The target is an archaeal DUF655 domain-containing protein: MHRSFERVYENVAYVLDYLPTGYPHDTRPLSLREPILQLVGRDYFMLLEAVPRKTFKDFKLHERVVVGRARVKVDRITRRLTYDELTSTAKTELPYAIVEIIKETEDRFVKFLNTCSLVSMRTHALELLPGIGKKTAMKILEERRRAPFKSLEDFKKRTGISNVMDILVERIVEEIKGKTRHYFFVYRPLAQR

The starting design is a 63-residue minibinder: MTEEEYYEYKEEIRDDAAYYDSKEEGLKFLEKKLKKLGKKSKNSDKYKIVKKIYEALKKKLKQ

Here is the predicted structure of the unmutated complex.
Amino acid sequence: MHRSFERVYENVAYVLDYLPTGYPHDTRPLSLREPILQLVGRDYFMLLEAVPRKTFKDFKLHERVVVGRARVKVDRITRRLTYDELTSTAKTELPYAIVEIIKETEDRFVKFLNTCSLVSMRTHALELLPGIGKKTAMKILEERRRAPFKSLEDFKKRTGISNVMDILVERIVEEIKGKTRHYFFVYRPLAQR
Amino acid sequence: MTEEEYYEYKEEIRDDAAYYDSKEEGLKFLEKKLKKLGKKSKNSDKYKIVKKIYEALKKKLKQ
Repeated sequence: MHRSFERVYENVAYVLDYLPTGYPHDTRPLSLREPILQLVGRDYFMLLEAVPRKTFKDFKLHERVVVGRARVKVDRITRRLTYDELTSTAKTELPYAIVEIIKETEDRFVKFLNTCSLVSMRTHALELLPGIGKKTAMKILEERRRAPFKSLEDFKKRTGISNVMDILVERIVEEIKGKTRHYFFVYRPLAQR
Repeated sequence: MTEEEYYEYKEEIRDDAAYYDSKEEGLKFLEKKLKKLGKKSKNSDKYKIVKKIYEALKKKLKQ
């Protein structure tokens, strides 16, 4: 039995921006405007707009919040966002929130490095990572063949690629912006609307 | 249904609609859901929940 494929949801997200009186371009009376959160999801890196519950009026940037069934601070998700719909603050904070997500879910990225394969007859997935060309990808694959990477720290030590965190963050941001043909980490980003 | 089931179903349906690519697509999802539920009964708790969410989203889209 196939599950519903339309149920790709975030259970946890990180706060990118908090607008206690809503968007500045909202023309409605202040009494009708709701506070707004802009969030990035932990599991799929979806950009989400949400409304906090009325009893919660203090959110920190990069704060981890539950957005699934057990949510406390968030009342509801209102829509998915494109990168361009993020506020200036949210765009600035996005890379840092992604670092927190990678730290929380390191095993996922180690698994990617250990199991990623060809994306075409001539191109390996590793080559699509920023700053990783064919020569470096072959070096990574040689180390991977000797033994799976145990952690991002193990990857750094064995490959000499000390900036792997920056590489992963940059790739995820490129995917969020919709600038890539392949999505390794991000659930299909919204097209510009 | 129980109060917990009511709340959980309501939150699930709101999230389902919100995760679509647009509000228009979310409305279409809700319309399909209402048609399916309405064939069985328009008095069920599930039908009433989806109807309320649909009307609220439709109202916001017109604003």

The site is rich in arginine. The binder's first helix and the loop after it lie against a greasy patch formed by the target's Tyr9, Met46, Leu48 and Ile77, with target Arg53, Arg69, Arg71, Arg76 and Arg80 among the charges nearby. All structures and binding effects here are computed by a prediction model, not measured in a lab.

Each mutant is built on the working design, the best so far, and compared with it. Edited residues are the binder's, and the partners they touch are the target's.

## Mutant 1

Asp16 forms a salt bridge with Arg7, and both hydrogen-bonds to and rests against Tyr9. Tyr20 grazes Arg80. Verdict on p.Asp16Thr + p.Tyr20Gln?

Prediction: detrimental. The model finds no reliable pose. Losing the Asp16 carboxylate is a plausible cause, as threonine cannot pair with arginine's charge.

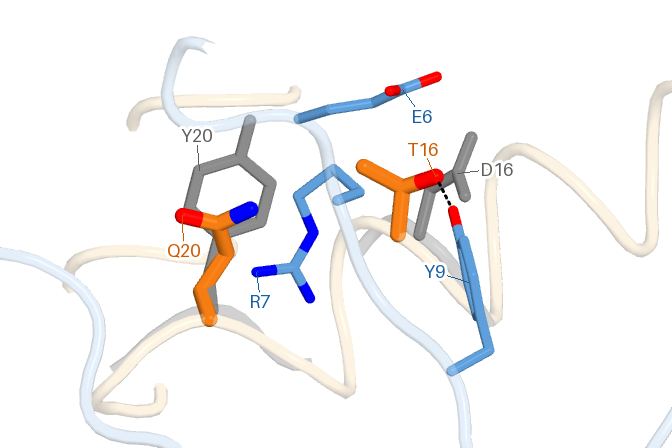
Edits p.Asp16Thr + p.Tyr20Gln near target Glu6, Arg7 and Tyr9, with old side chains gray, new ones orange and target residues blue. Dashes in these pictures mark polar contacts in a single prediction; some don't hold up in repeat predictions, and the text doesn't count them.

## Mutant 2

Glu12 pairs with Arg69. Arg14 pairs with Asp75 and lies against Arg76, despite their shared charge. Is p.Glu12Arg + p.Arg14Ile harmful or helpful to the complex?

Prediction: very harmful. The binder's placement becomes uncertain. Both edits remove salt bridges, and Arg12 probably repels Arg69.

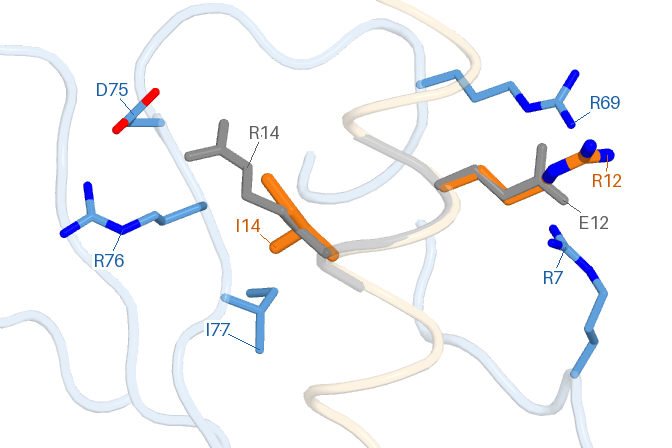
Edits p.Glu12Arg + p.Arg14Ile, overlaid on the earlier pose, with target Arg69, Asp75 and Arg76.

## Mutant 3

Tyr7 hydrogen-bonds to Arg53, and Asp15 forms a salt bridge with Arg71. Does p.Tyr7Met + p.Asp15Asn make this a weaker binder?

Prediction: yes, much weaker, with no trustworthy pose. Methionine lacks the hydroxyl and asparagine the charge, so either loss could be responsible.

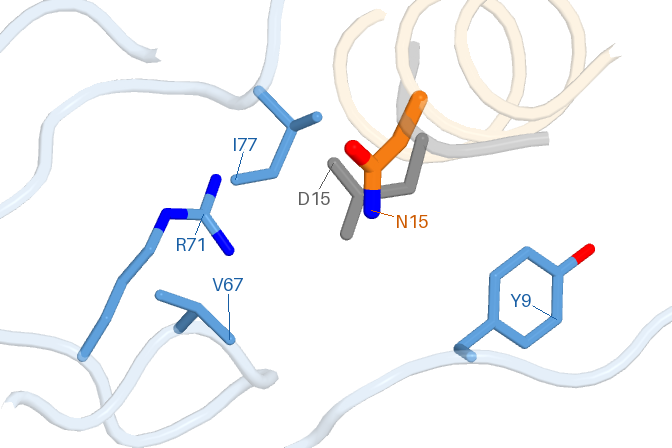
Edit p.Asp15Asn with target Tyr9, Val67, Arg71 and Ile77.

## Mutant 4

Arg14 sits by Asp75 and Arg76, while Ser22, in the loop, has no stable partner. How does p.Arg14Gln + p.Ser22Thr fare against the working design?

Prediction: about equally, so it is not kept. Gln14 only brushes Arg76, and Thr22 makes no lasting contact. Relief from Arg76's repulsion may offset the lost salt bridge.

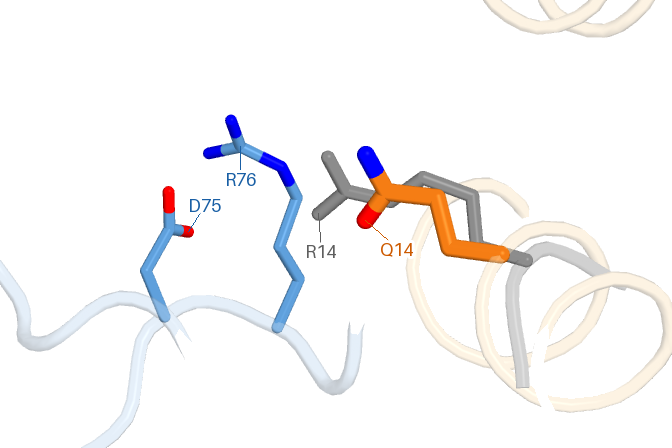
Edit p.Arg14Gln with target Asp75 and Arg76.

## Mutant 5

Lys23 and Lys36, on the second helix, have no steady contact with the target. What's the binding verdict on p.Lys23Gln + p.Lys36Glu?

Prediction: favorable, with stronger binding. Gln23 settles against Arg79, while Glu36 stays out of the interface. Elsewhere, Glu12 loses its bridge to Arg69, and the binder's Lys60 no longer crowds Arg76. Shedding positive charge probably suits this arginine-rich surface, though neither edit can be credited alone. Both enter the working design.

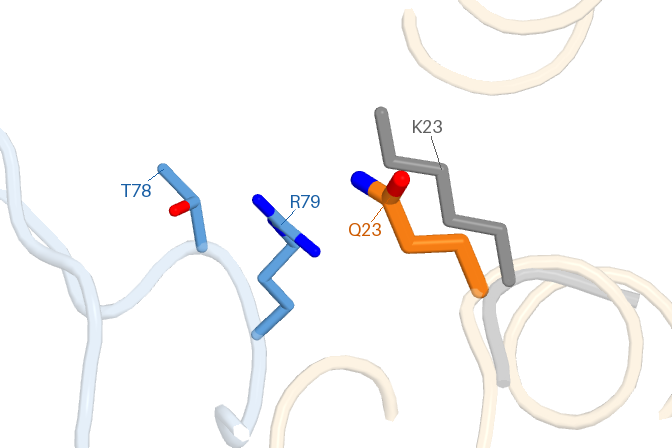
Edit p.Lys23Gln with target Thr78 and Arg79.

## Mutant 6

In the updated design, Glu11 forms a salt bridge with Arg53, and Ser22 still lacks a partner. Verdict on p.Glu11Met + p.Ser22Thr?

Prediction: beneficial. Met11 lies against Arg69 and Arg71, Thr22 gains no contact, and Asp16 stops packing against Tyr9. Arginine has a hydrocarbon stalk beneath its charged tip, and flexible methionine may gain more by covering those stalks than glutamate did by pairing charges. Both edits carry forward.

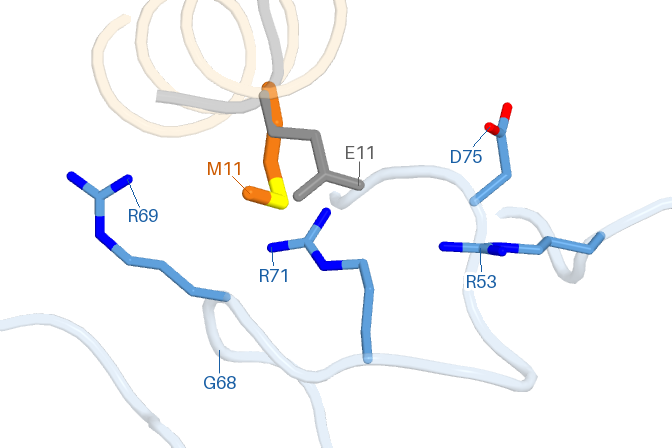
Edit p.Glu11Met with target Arg53, Arg69 and Arg71.

## Mutant 7

Glu8 just reaches Arg69, and Lys62, near the binder's end, has no partner. Is p.Glu8Asp + p.Lys62Ala harmful or helpful?

Prediction: neither; roughly neutral, and not kept. Asp8 gains a salt bridge with Arg69, while Ala62 stays uninvolved. The new pair may be worth little because water competes for surface charges.

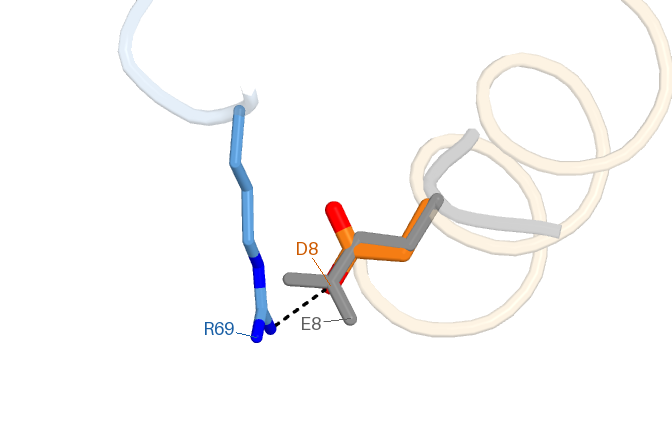
Edit p.Glu8Asp with target Arg69.

## Mutant 8

Glu8 again skims Arg69, and Arg14 pairs with Asp75 beside Arg76. Does p.Glu8Asp + p.Arg14Gln weaken the binder?

Prediction: yes, greatly, and no dependable pose emerges. Each edit was tolerated in another pairing, and the contacts do not explain this result.

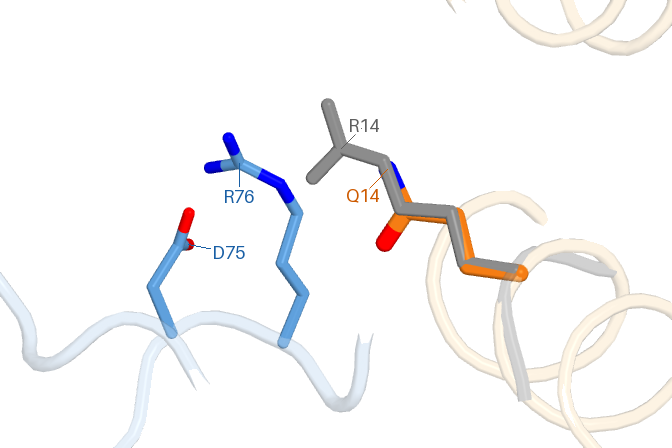
Edit p.Arg14Gln, overlaid on the earlier pose, with target Asp75 and Arg76.

## Mutant 9

Neither Glu25 nor Lys62 touches the target consistently. How does p.Glu25Asp + p.Lys62Ala fare?

Prediction: about equally. The replacements make no steady contacts either, which probably explains the indifference. The working design stands.

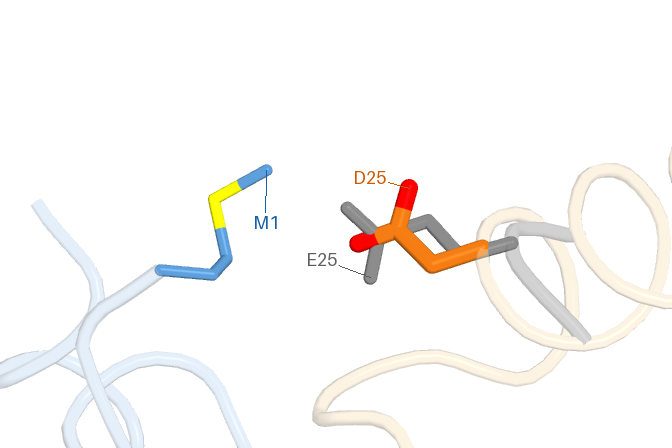
Edit p.Glu25Asp with target Met1.

## Mutant 10

Arg14 bridges to Asp75, and Tyr20 now rests on Phe5. What's the binding verdict on p.Arg14Gln + p.Tyr20Ala?

Prediction: indifferent, with no real change, so it is set aside. Gln14 lies against Arg76, and Ala20 grazes Arg80. Neither the salt bridge nor the aromatic contact appears essential.

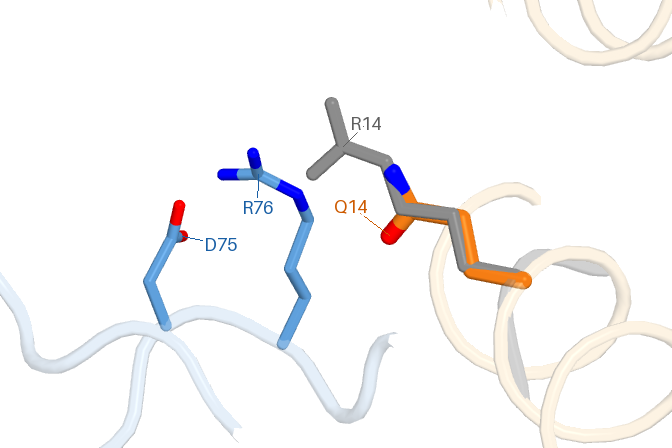
Edit p.Arg14Gln with target Asp75 and Arg76.

## Mutant 11

Tyr7 hydrogen-bonds to Arg53, and Met11 covers Arg69 and Arg71. Verdict on p.Tyr7Phe + p.Met11Leu?

Prediction: detrimental. Phe7, without a hydroxyl, hardly touches Arg53. Leu11 keeps Arg71 but loses Arg69, perhaps because it is shorter and branched. Either loss could account for the decline.

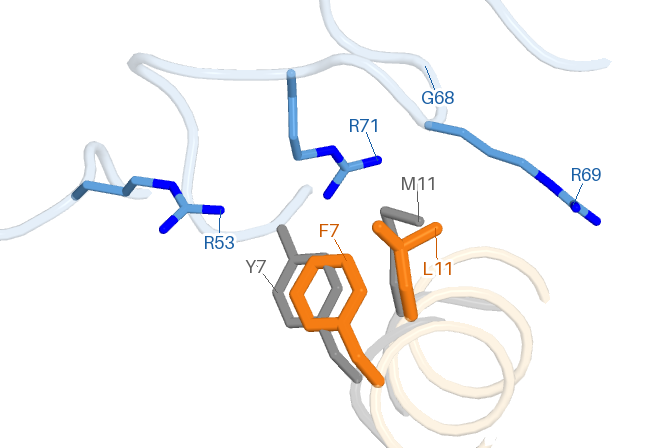
Edits p.Tyr7Phe + p.Met11Leu with target Arg53, Arg69 and Arg71.

## Mutant 12

Tyr19 nestles among Tyr9, Met46, Leu48 and Ile77 and hydrogen-bonds to the backbone of Glu10. Gln23 leans on Arg79. Is p.Tyr19Glu + p.Gln23Tyr harmful or helpful?

Prediction: very harmful. The model cannot place the binder with confidence. Putting a charge where a ring filled the greasy patch is the likeliest cause, though Tyr23 may contribute.

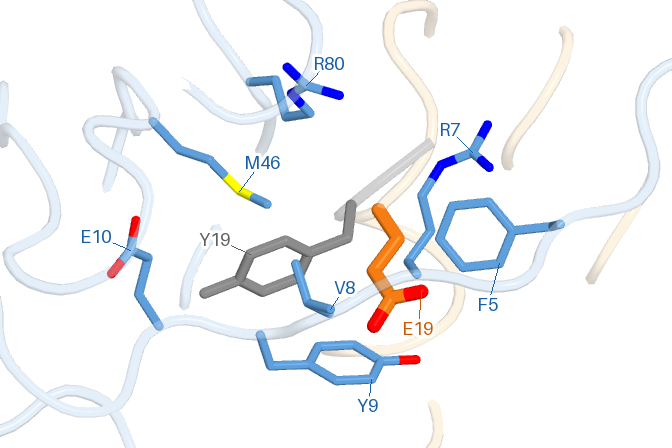
Edit p.Tyr19Glu, overlaid on the earlier pose, with target Tyr9, Glu10 and Met46.

## Mutant 13

Asp15 pairs with Arg71, and Tyr20 rests on Phe5. Does p.Asp15Phe + p.Tyr20Phe make a weaker binder?

Prediction: yes, far weaker, with no settled pose. Position 20 has tolerated a more drastic change, so suspicion falls on the lost charge at 15.

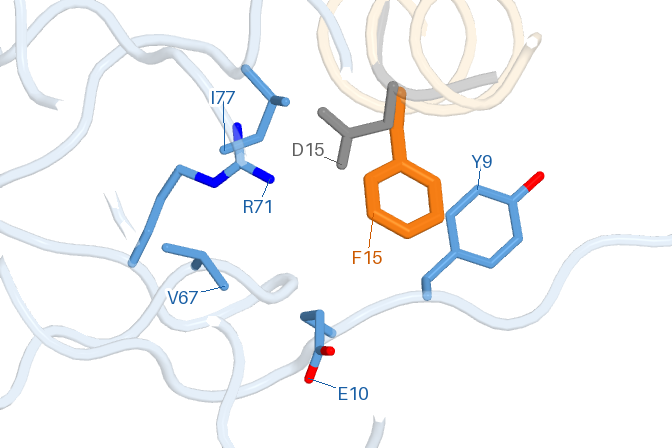
Edit p.Asp15Phe, overlaid on the earlier pose, with target Val67, Arg71 and Ile77.

## Mutant 14

Glu12 no longer has a stable partner, and Gln23 touches Arg79. How does p.Glu12Asp + p.Gln23Met fare?

Prediction: far worse, and the pose is unreliable. Methionine lacks glutamine's polar tip, and aspartate supports helices less well than glutamate, but the contacts offer no clear reason for so large a drop.

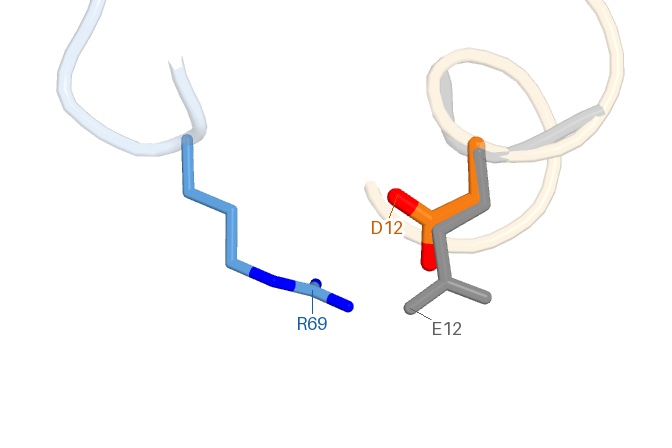
Edit p.Glu12Asp, overlaid on the earlier pose, with target Arg69.

## Mutant 15

Gln23 lies against Arg79, while Glu25 has no regular partner. What's the binding verdict on p.Gln23Phe + p.Glu25Arg?

Prediction: strongly unfavorable, with no convincing pose. The ring may fit poorly beside Arg79, and the added positive charge may repel the target.

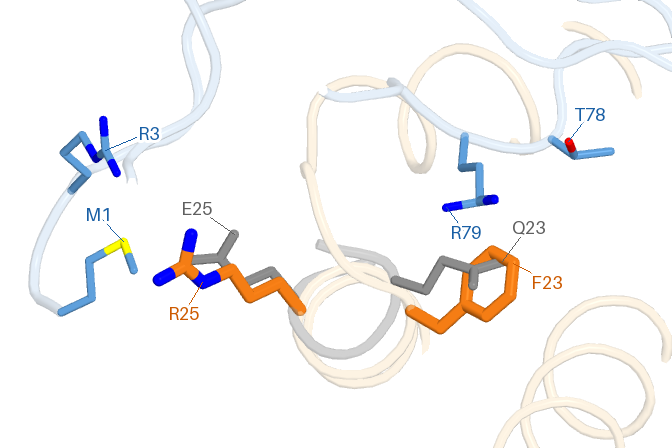
Edits p.Gln23Phe + p.Glu25Arg, overlaid on the earlier pose, with target Arg3, Thr78 and Arg79.

## Mutant 16

Arg14 contacts Asp75 and Arg76, and Tyr20 contacts Phe5. Verdict on p.Arg14Gln + p.Tyr20Gln?

Prediction: neutral, and not kept. Gln14 rests on Arg76, Gln20 brushes Arg80, and the binder's Lys60 gains a salt bridge with Glu49. That Gln20 is tolerated here points toward Asp16 as the sensitive residue in mutant 1, although the background differs.

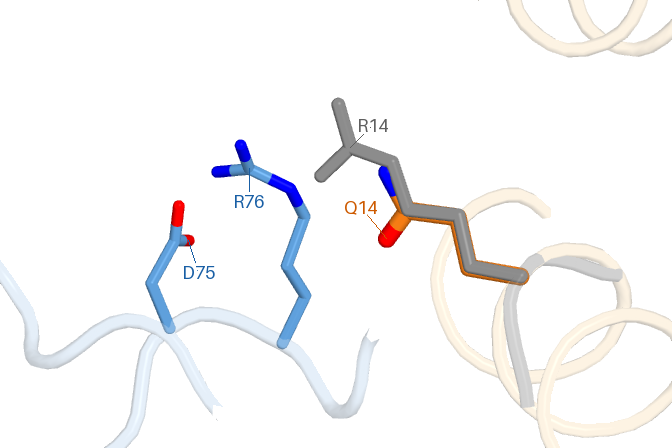
Edit p.Arg14Gln with target Asp75 and Arg76.

## Mutant 17

Asp15 pairs with Arg71, and Ala18 fits against Ile77 and Thr78. Is p.Asp15Pro + p.Ala18Asn harmful or helpful?

Prediction: very harmful, leaving the placement in doubt. Proline removes the charge and probably disrupts the helix, while asparagine may be too large and polar for alanine's spot.

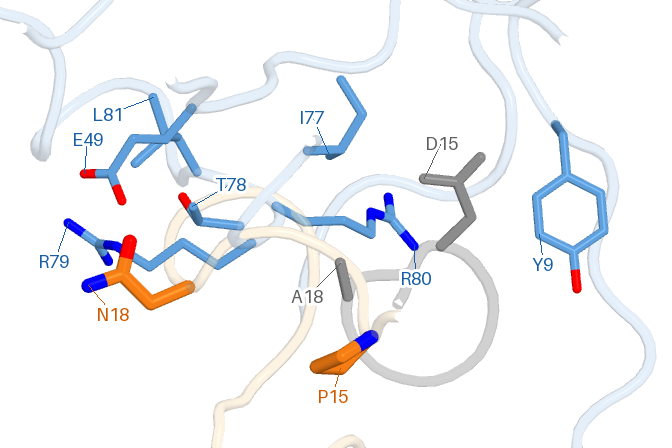
Edits p.Asp15Pro + p.Ala18Asn, overlaid on the earlier pose, with target Tyr9, Ile77 and Thr78.

## Mutant 18

Asp16 hydrogen-bonds to Tyr9, and Glu25 makes no lasting contact. Does p.Asp16Ser + p.Glu25Gln weaken the binder?

Prediction: yes, severely, with no credible pose. Serine may be too short to keep the hydrogen bond, and both edits remove negative charge.

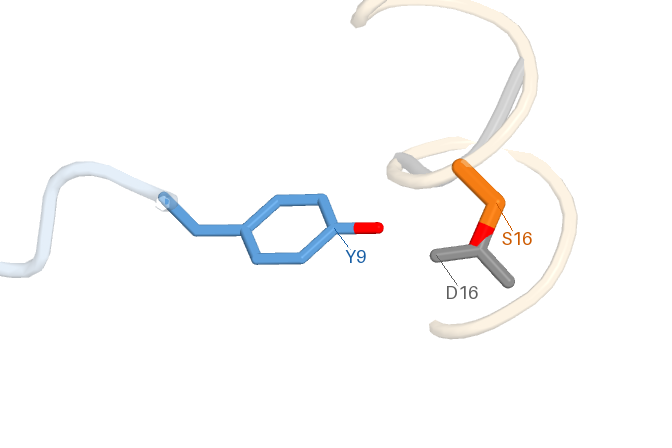
Edit p.Asp16Ser, overlaid on the earlier pose, with target Tyr9.

## What the target wants

The best design is mutant 6, carrying p.Glu11Met + p.Ser22Thr + p.Lys23Gln + p.Lys36Glu: MTEEEYYEYKMEIRDDAAYYDTQEEGLKFLEKKLKELGKKSKNSDKYKIVKKIYEALKKKLKQ

Its interface is modelled with confidence, and it is predicted to bind far better than the start.

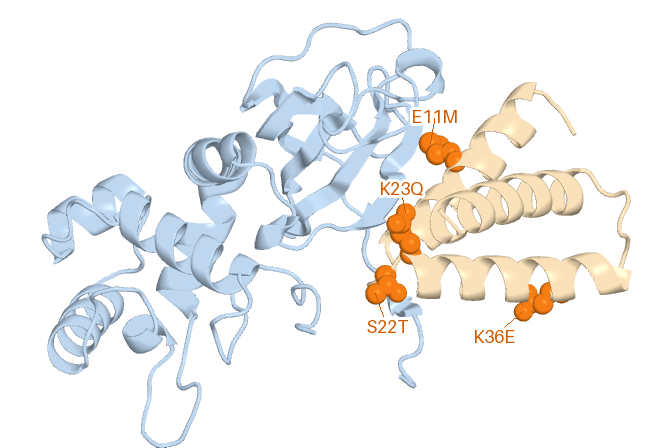
The final complex, with the target pale blue, the binder pale orange and side chains that differ from the start as orange spheres.

Edits always came in pairs, so lessons about single positions are inferences. The predictions favor an aromatic Tyr19 in the greasy patch and a small Ala18 against the target's Ile77 and Thr78. Around that core they favor acids: Asp15 for Arg71 and Asp16 for Tyr9. Asp21, never edited, pairs with the target's Arg80 and Arg188.

The target's arginines also offer more than charge. The favored design gives Arg53 the hydroxyl of Tyr7, Arg69 and Arg71 the flexible chain of Met11, and Arg79 the neutral, polar Gln23. Binder positions 14, 20 and 62 look more forgiving, though tolerated edits do not always combine safely.

The predictions argue against adding positive charge, removing the acids at 15 and 16, placing a charge at 19, or putting a large hydrophobic side chain at 23.